Researcher: The target is a methyltransferase family protein from Pseudomonadota.

Target sequence: MAWKVDDVTVAELPECGFEVWHDRAVFHFFTGQTERNAYVRAAQRAIKPGGFIIMATFAEDGPTQCSGLPVVRYGEVSLQRELGDQFDLVEHERESHQTPFGTNQEFFYAVFRRRAS

Starting minibinder: QYNFSEDERYYDVPLVRLAKGGEVSEERIERMIEISRYLLRRVADRLPPGSRVLLLFDPDDDSLLQ

Predicted complex (target, then binder):
């Protein structure tokens, strides 16, 4: 397993290199539309047709900051809107998580499928 | 019983970190892998053997601590 510190919006990821794109609490740091568009383009390029996004963000009633930085919070409609029409929502759920520091974090989880064509 | 491969080569992908330098916590890595394996079961019947998974997580994410 290889680990690398990088910026996903400019990283050199293999085209059609992944069946699954699993993002936990990264996408929600992109508070500007230009950066979100760059992220989505990177995911569209790197995910095989018929592959999946598994995404976790803070939920709409969750914290407004993560690791001391501002975030955008998401639900079913708002996340689908950002990912665009090349990704179809498969399922979603909510989850409460309590950190070791006693703070409570509401997460929104969703699975999307990249269209085959 | 699941049909998904137990071979961790499915997780042979780079991590991408957005904001901060420093070491990625081994505890957070292991927890992220556990979460990913659990969630992959939701799509496992549609994944061929040798599927590659990209994991993106914040190395400072406290929700990955126990």
């Amino acid at each position: 397993m290889a680990w690398k510190v990088d910026d996903v919006t400019v990283a050199e990821l293999p085209e059609c290199g992944f069946e699954v794109w699993h993002d936990r609490a990264v996408f929600h740091f992109f508070t500007g539309q230009t950066e979100r568009n760059a992220y989505v383009r990177a995911a569209q390029r790197a995910i095989k047709p018929g592959g999946f996004i598994i995404m976790a963000t803070f939920a709409e009633d969750g914290p407004t900051q993560c690791s001391g930085l501002p975030v955008v919070r998401y639900g079913e409609v708002s996340l689908q809107r950002e990912l665009g029409d090349q990704f179809d929502l498969v399922e979603h759920e909510r989850e409460s998580h309590q950190t070791p520091f006693g703070t409570n974090q509401e997460f929104f989880y969703a699975v999307f499928r990249r269209r085959a064509s | 019983q699941y049909n998904f491969s137990e071979d961790e080569r499915y997780y042979d992908v780079p991590l991408v970190r957005l904001a901060k330098g420093g070491e990625v916590s081994e505890e957070r890595i292991e927890r992220m892998i556990e979460i990913s394996r659990y969630l992959l079961r939701r799509v496992a019947d549609r994944l061929p053997p040798g599927s590659r998974v990209l994991l993106l997580f914040d190395p400072d994410d406290d929700s990955l601590l126990q």

All structures and binding changes here are a computational model's predictions, not measurements.

What does Tyr11Arg/Ile29Glu/Leu64Ala do to the binder?

Modeller: It brings a large predicted loss, and the model cannot place the variant reliably. In the starting design, Ile29 rests against target Trp3 and Leu64 against target Arg24, while Tyr11 has no lasting partner. Removing those nonpolar contacts may be costly, but the three substitutions cannot be judged separately.

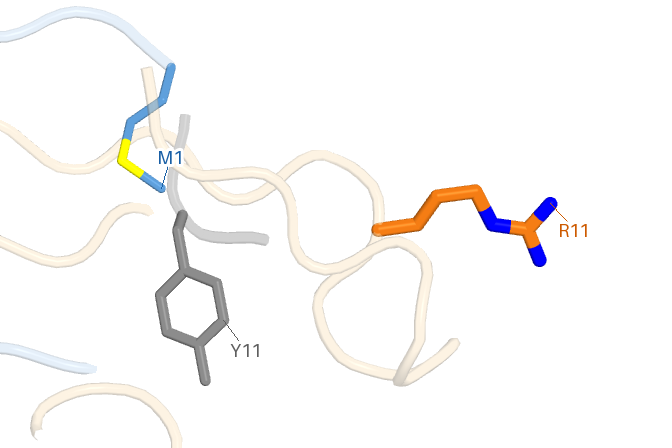
Tyr11Arg overlaid on the earlier pose near target Met1, with the old side chain gray, the new one orange and the target blue. Throughout, dashed lines are the polar contacts of just the one model drawn; only those that persist from model to model count as bonds in the text.

Researcher: What about Asp12Phe, in the binder's first strand?

Modeller: Computed binding goes up, and this variant becomes the parent. Neither side chain holds a steady contact with the target, so the effect seems indirect. The binder repositions, bringing its Leu15 against target Val8 and its Leu40 against target Ile54, while its Lys20 gives up a hydrogen bond to target Ser67.

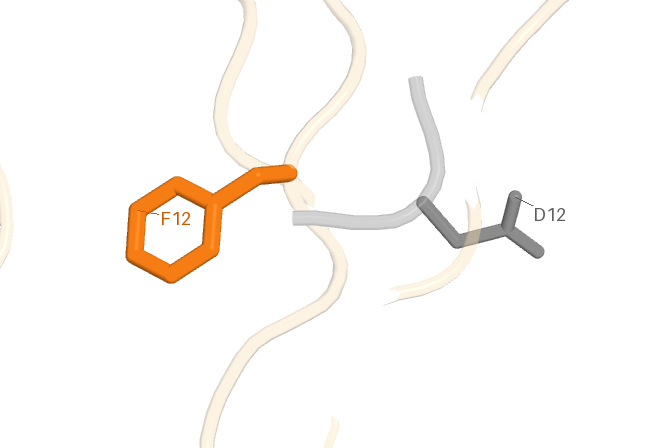
Asp12Phe, with the old binder overlaid on the new pose and no target residue near enough to draw.

Researcher: And Asp58Phe, in the loop after the second strand?

Modeller: That is expected to reduce affinity greatly. Both side chains touch target Phe29, so the ring finds no new partner. The binder moves, and its helix residues Met32 and Ser36 lose contact with target His22. The extra bulk may be hard to accommodate here.

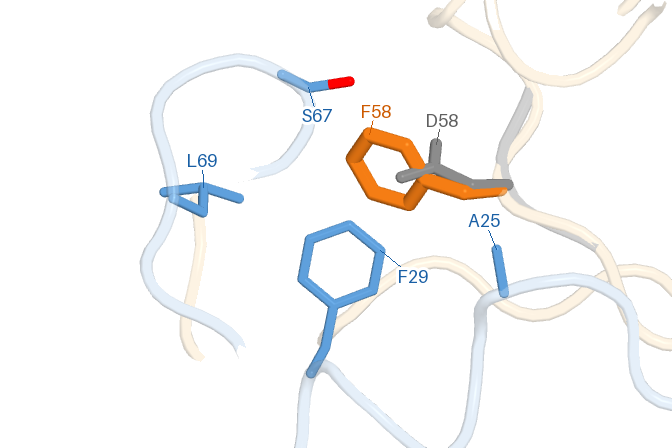
Asp58Phe with target Ala25, Phe29, Ser67 and Leu69.

Researcher: How does Leu55Phe compare with the parent?

Modeller: It is far inferior by the score. Position 55, in the binder's second strand, meets target His22 with either side chain. With phenylalanine, however, the binder sits differently, and its Ser36 no longer leans on that histidine. I infer that leucine fits this space better than a rigid ring.

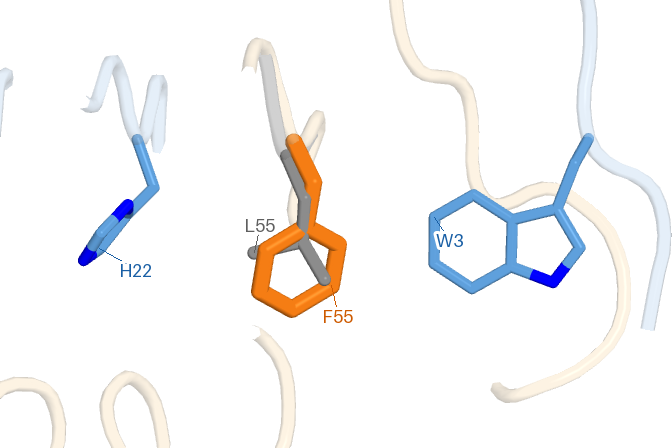
Leu55Phe with target Trp3 and His22.

Researcher: What happens with Leu64Tyr, near the binder's C-terminus?

Modeller: Computed binding drops sharply. Leucine lies against target Arg24, whereas tyrosine only grazes it. An aromatic ring can stack on arginine, but that pairing does not appear here, and the binder shifts enough to separate its Met32 from target His22.

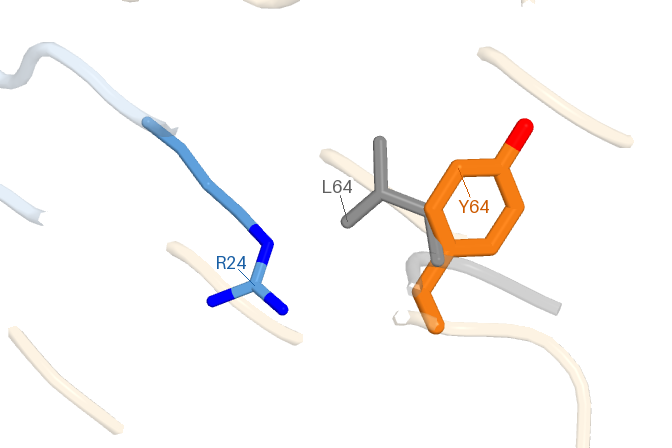
Leu64Tyr with target Arg24.

Researcher: And Arg42Met, on the binder's helix?

Modeller: It is predicted to destabilize the complex. Arginine forms salt bridges with target Glu91 and Glu93. Methionine still touches Glu91 and reaches target Val111, but cannot pair with a charge. That trade could contribute, though binder Val13 and Leu15 also lose their contacts with target Phe18 and Val8.

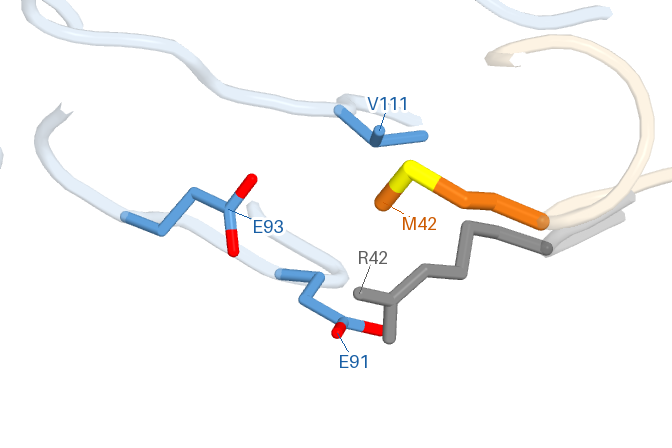
Arg42Met with target Glu91, Glu93 and Val111.

Researcher: What comes of Leu39Arg/Leu40Asp/Ser51Asn?

Modeller: A large predicted loss. In the parent, the two helix leucines cover target Val20, Ile54 and Tyr109. The binder moves, leaving Arg39 without a stable partner and Asp40 only skimming target His22 and Tyr109. Asn51 touches target Glu19, as serine does. Charges on a hydrophobic patch are the likely problem, though no substitution is isolated.

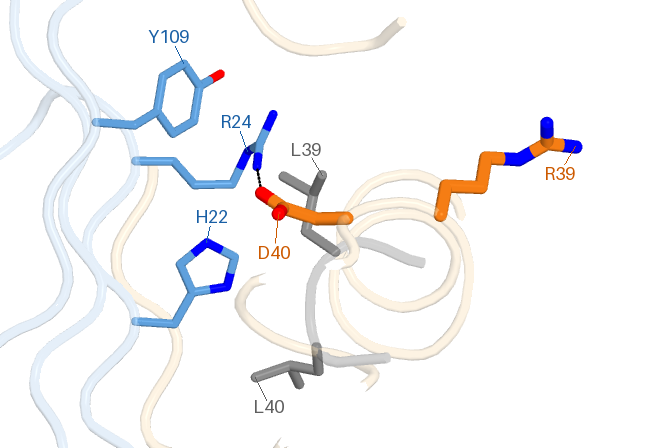
Leu39Arg/Leu40Asp with target His22, Arg24 and Tyr109, the old binder overlaid on the new pose.

Researcher: How does Leu55Trp/Leu56Ile/Asp61Asn fare?

Modeller: Computed binding goes down. Trp55 stays against target His22, and Ile56 keeps the backbone hydrogen bonds to target His22 and Arg24, but it misses target Val8, which leucine reaches. Neutral Asn61 exchanges the salt bridge to Arg24 for a hydrogen bond to target Ser67. The binder also shifts, so the cause may be shared.

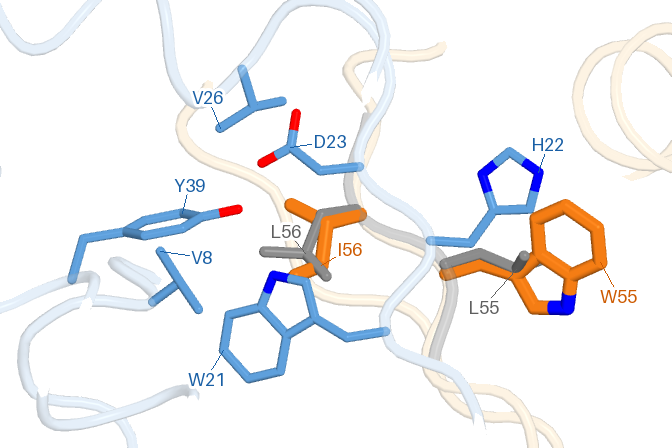
Leu55Trp/Leu56Ile with target Val8, Trp21, His22, Asp23, Val26 and Tyr39.

Researcher: And Arg37Lys/Leu55Phe/Leu56Val?

Modeller: This variant is inferior by the score. Helix position 37 makes no lasting target contact either way, and Phe55 still meets target His22 as the binder resettles. Val56, like isoleucine, falls short of target Val8, suggesting that leucine's reach matters. The loss is smaller than with Leu55Phe alone, which the contacts do not explain.

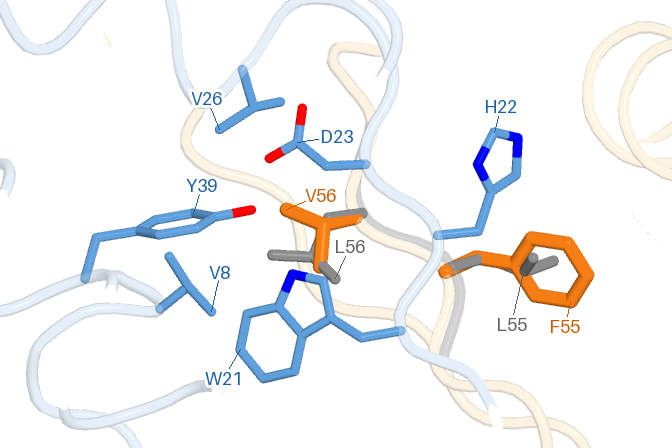
Leu55Phe/Leu56Val with target Val8, Trp21, His22, Asp23, Val26 and Tyr39.

Researcher: What does Asp61Glu do?

Modeller: It is predicted to destabilize the complex severely. In this binder loop, aspartate forms a salt bridge with target Arg24. Glutamate has the same charge and just one more methylene, yet it settles on no partner and the binder moves. The pairing appears to depend on length as well as charge.

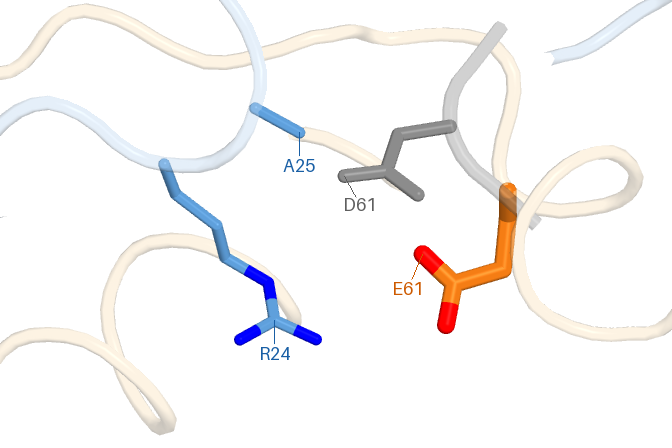
Asp61Glu with target Arg24 and Ala25.

Researcher: What is the prediction for Ser51Asn/Leu56Thr/Phe57Tyr?

Modeller: Computed binding falls steeply. Thr56 preserves the backbone pairing but gives up leucine's contacts with target Val8, Trp21, Asp23 and Val26. Asn51 still touches target Glu19, and position 57 remains only lightly engaged with target Arg24 and Val26. Position 56 is the natural suspect, since a small polar side chain covers that surface poorly, but it does not change alone.

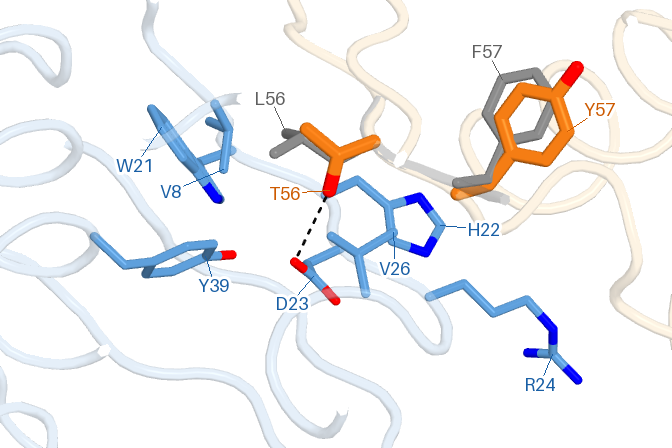
Leu56Thr/Phe57Tyr with target Val8, Trp21, His22, Asp23, Arg24, Val26 and Tyr39.

Researcher: And Arg52Glu, in the second strand?

Modeller: That is expected to reduce affinity. Glutamate retains the contact with target Phe18 and the backbone bonds to target Glu19 and Val20, but lacks arginine's hydrogen bond to the backbone of target Gly17. Its carboxylate cannot donate that bond, and a negative charge near Glu19 may add to the cost.

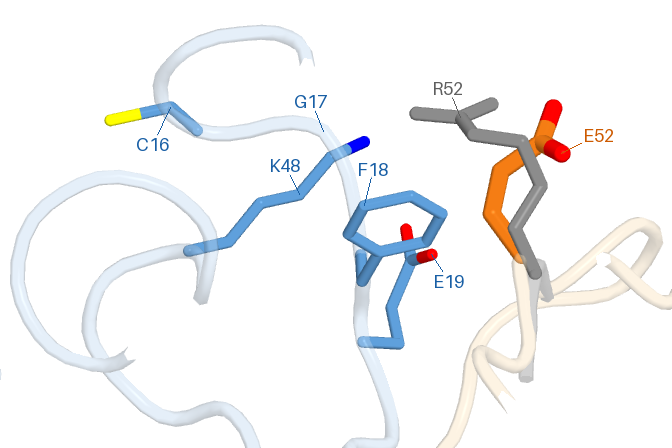
Arg52Glu with target Cys16, Gly17, Phe18, Glu19 and Lys48.

Researcher: How about Gln1Ile/Val16Thr/Arg52Met?

Modeller: The result is a predicted loss. The binder repositions, its first residue loses a faint contact with the target's N-terminus, and Thr16 meets target Asp7 where valine brushes target Trp3, Lys4 and Val5. Met52 keeps the strand pairing but lacks the bond to target Gly17. That fits a role for arginine's hydrogen bond, without separating it from the other changes.

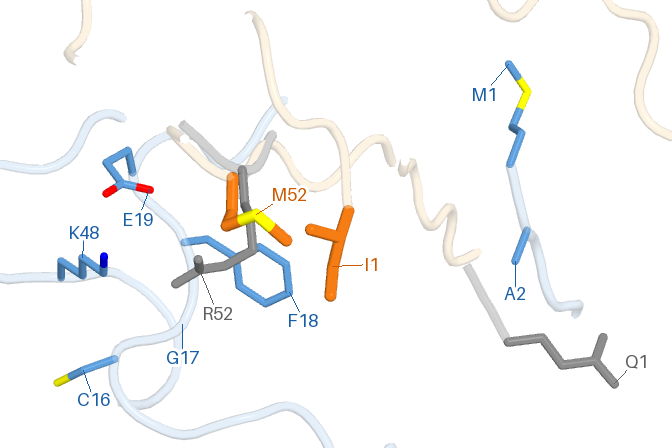
Gln1Ile/Arg52Met with target Met1, Ala2, Cys16, Gly17, Phe18, Glu19 and Lys48.

Researcher: What does Tyr2Phe/Pro14Ala/Arg42Val give?

Modeller: A predicted gain, so all three substitutions pass into the new parent. In the binder's first strand, Pro14 only grazes target Trp3, whereas Ala14 sits against it and forms backbone hydrogen bonds with target Ala2 and Lys4. Binder Phe12 also gains a backbone bond to Ala2. Proline has no amide hydrogen to donate, so replacing it plausibly lets the strands pair, though the credit cannot be assigned to it alone. Position 2 stays peripheral, and Val42 gives up the salt bridges to target Glu91 and Glu93, so those are dispensable in this combination.

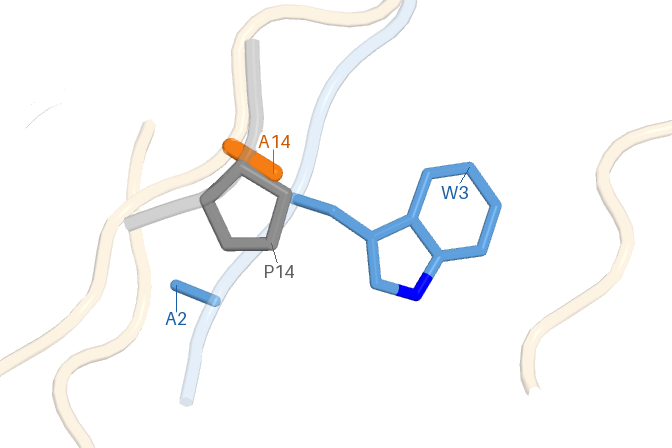
Pro14Ala with target Ala2 and Trp3.

Researcher: And Val13Glu on that parent?

Modeller: Computed binding goes down a long way. Valine, in the first strand, lies against target Phe18, while glutamate has no steady partner. The binder moves, and its Phe12 and Ala14 lose their backbone bonds to target Ala2. A small hydrophobic contact may be helping to hold the strand in position.

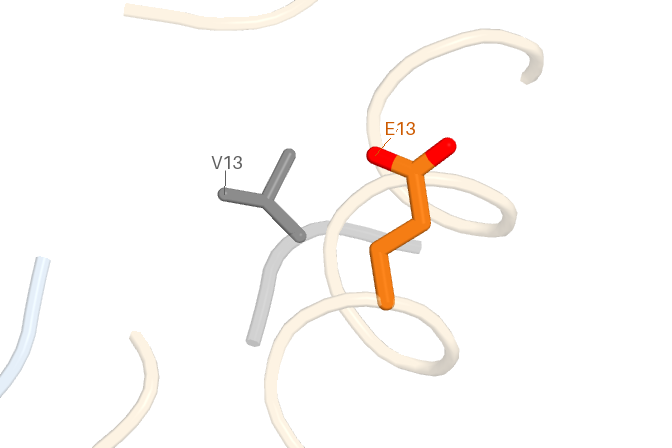
Val13Glu, with the old binder overlaid on the new pose and no target residue near enough to draw.

Researcher: What about Ala19Thr, in the loop after the first strand?

Modeller: It is expected to enhance affinity, and it is carried forward into the parent. Alanine makes no lasting contact, but threonine reaches target Ser67 and Leu69. Its slightly larger, partly nonpolar side chain probably fills space beside that target loop. The gain comes even though binder Phe12 loses its backbone bond to target Ala2.

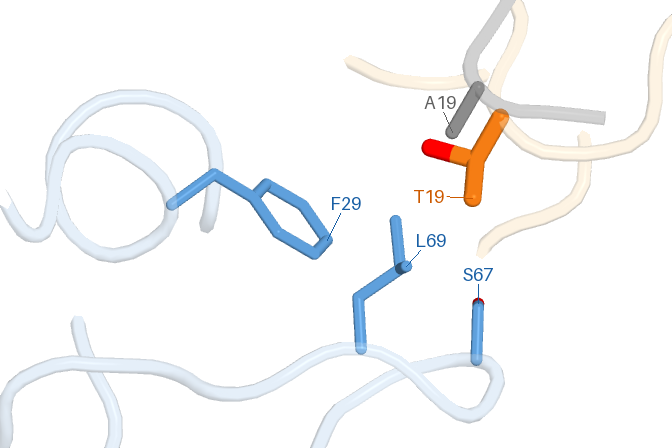
Ala19Thr with target Phe29, Ser67 and Leu69.

Researcher: How does Phe4His/Leu47Ala/Leu54Glu compare?

Modeller: It is far inferior by the score, and no trustworthy arrangement of the complex emerges. In the parent, Phe4 has no stable target contact, but loop residue Leu47 covers target Val20 and Phe52. Leu54 lies against target Phe18 and Trp21 within the paired second strand. Shrinking one leucine and charging the other probably undermines this hydrophobic surface, though their shares are unknown.

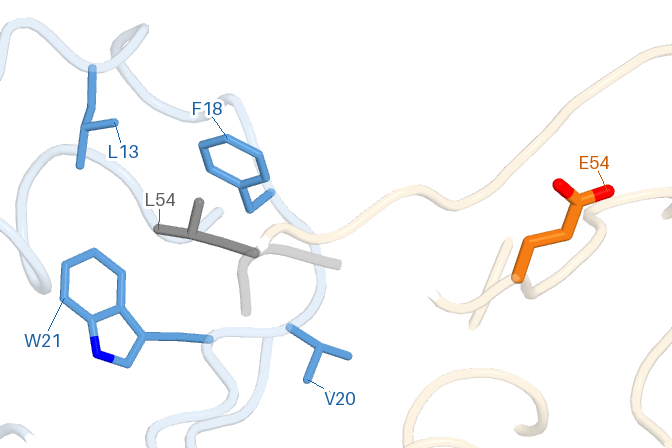
Leu54Glu overlaid on the earlier pose, with target Leu13, Phe18, Val20 and Trp21.

Researcher: And Phe12Ala/Val16Ser/Leu39Pro?

Modeller: That is predicted to destabilize the complex greatly. The first strand seems to slip: Ala12 takes up the backbone bonds to target Ala2 and Lys4 that Ala14 makes in the parent. Ser16 loses valine's pairing with Lys4 but adds hydrogen bonds to the backbone of target Asp6 and Asp7. Pro39 touches target His22 instead of target Ile54 and Tyr109, and proline may also distort the helix. Whichever substitution matters most, the new hydrogen bonds do not compensate.

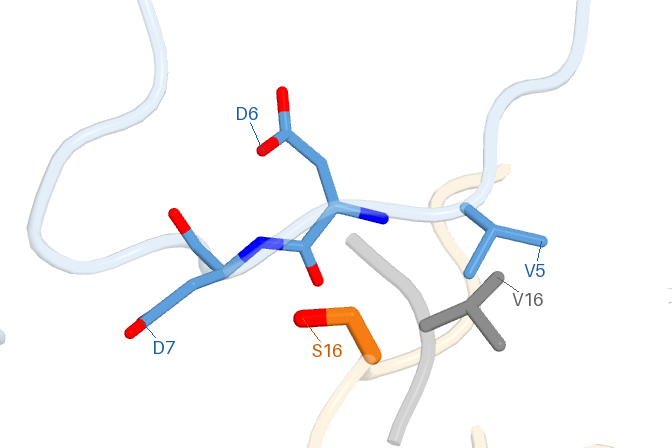
Val16Ser with target Val5, Asp6 and Asp7, the old binder overlaid on the new pose.

Researcher: What happens with Leu15Tyr/Ile29Asp/Leu40Glu?

Modeller: Computed binding falls sharply. Leu15 nestles among target Lys4, Asp6 and Val8, whereas tyrosine only skims Asp6. On the helix, Asp29 loses isoleucine's contacts with target Met1 and Trp3, and Glu40 loses leucine's with target Val20 and Ile54. The binder shifts as well. Every variant with an acid at 29 or 40 shows a large predicted loss, suggesting a need for hydrophobic residues, although other substitutions always accompany them.

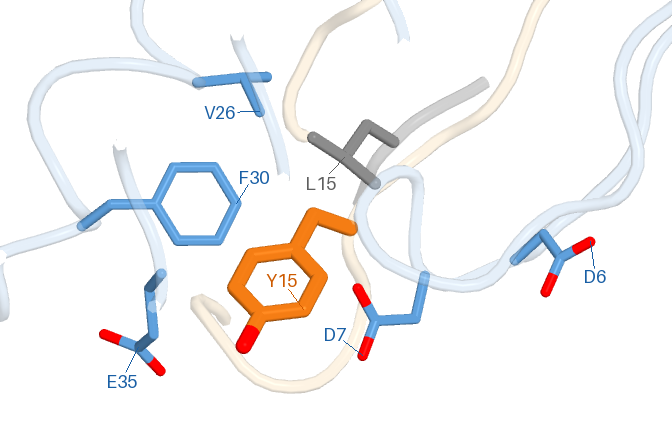
Leu15Tyr with target Asp6, Asp7, Val26, Phe30 and Glu35, the old binder overlaid on the new pose.

Researcher: Which design is best overall?

Modeller: The one carrying Tyr2Phe/Asp12Phe/Pro14Ala/Ala19Thr/Arg42Val. It is far superior to the start by the score, and its interface is predicted with confidence.

Final sequence: QFNFSEDERYYFVALVRLTKGGEVSEERIERMIEISRYLLRVVADRLPPGSRVLLLFDPDDDSLLQ

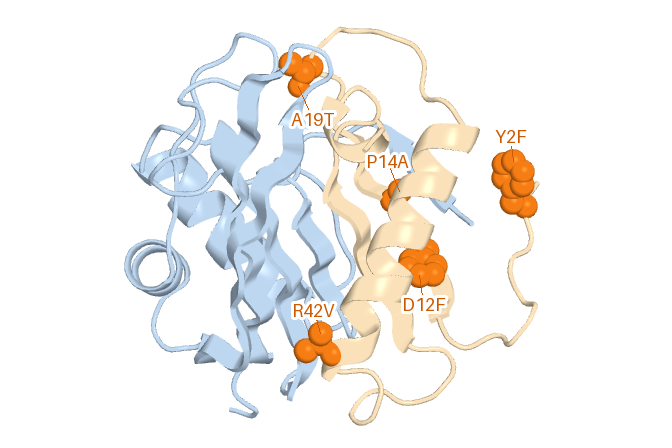
The final complex, with the target pale blue, the binder pale orange and side chains that differ from the start as orange spheres.

Researcher: What does this target want from a binder?

Modeller: The predictions favor two paired strands backed by hydrophobic side chains. Binder positions 14 and 16 hydrogen-bond to the backbone of target Ala2, Lys4 and Asp6, with alanine rather than proline at 14. Nearby, binder Val13 meets target Phe18, and Leu15 meets target Val8. Phenylalanine is preferred to aspartate at 12, apparently indirectly, and threonine at 19 reaches target Ser67 and Leu69.

In the second strand, binder positions 52, 54 and 56 pair with the target from Glu19 to Arg24. The model prefers arginine at 52 and leucines at 54 through 56. The helix and following loop supply Ile29 for target Trp3, and Leu39, Leu40 and Leu47 for the patch formed by target Val20, Phe52, Ile54 and Tyr109. Much of that evidence comes from combined substitutions. Aspartate at 61 suits target Arg24, while the salt bridges from position 42 are not essential.

The predictions argue against charges on the hydrophobic contacts, aromatic rings at 55, 58 or 64, less reach at 56, a longer acid at 61, and proline in the paired strand or the helix.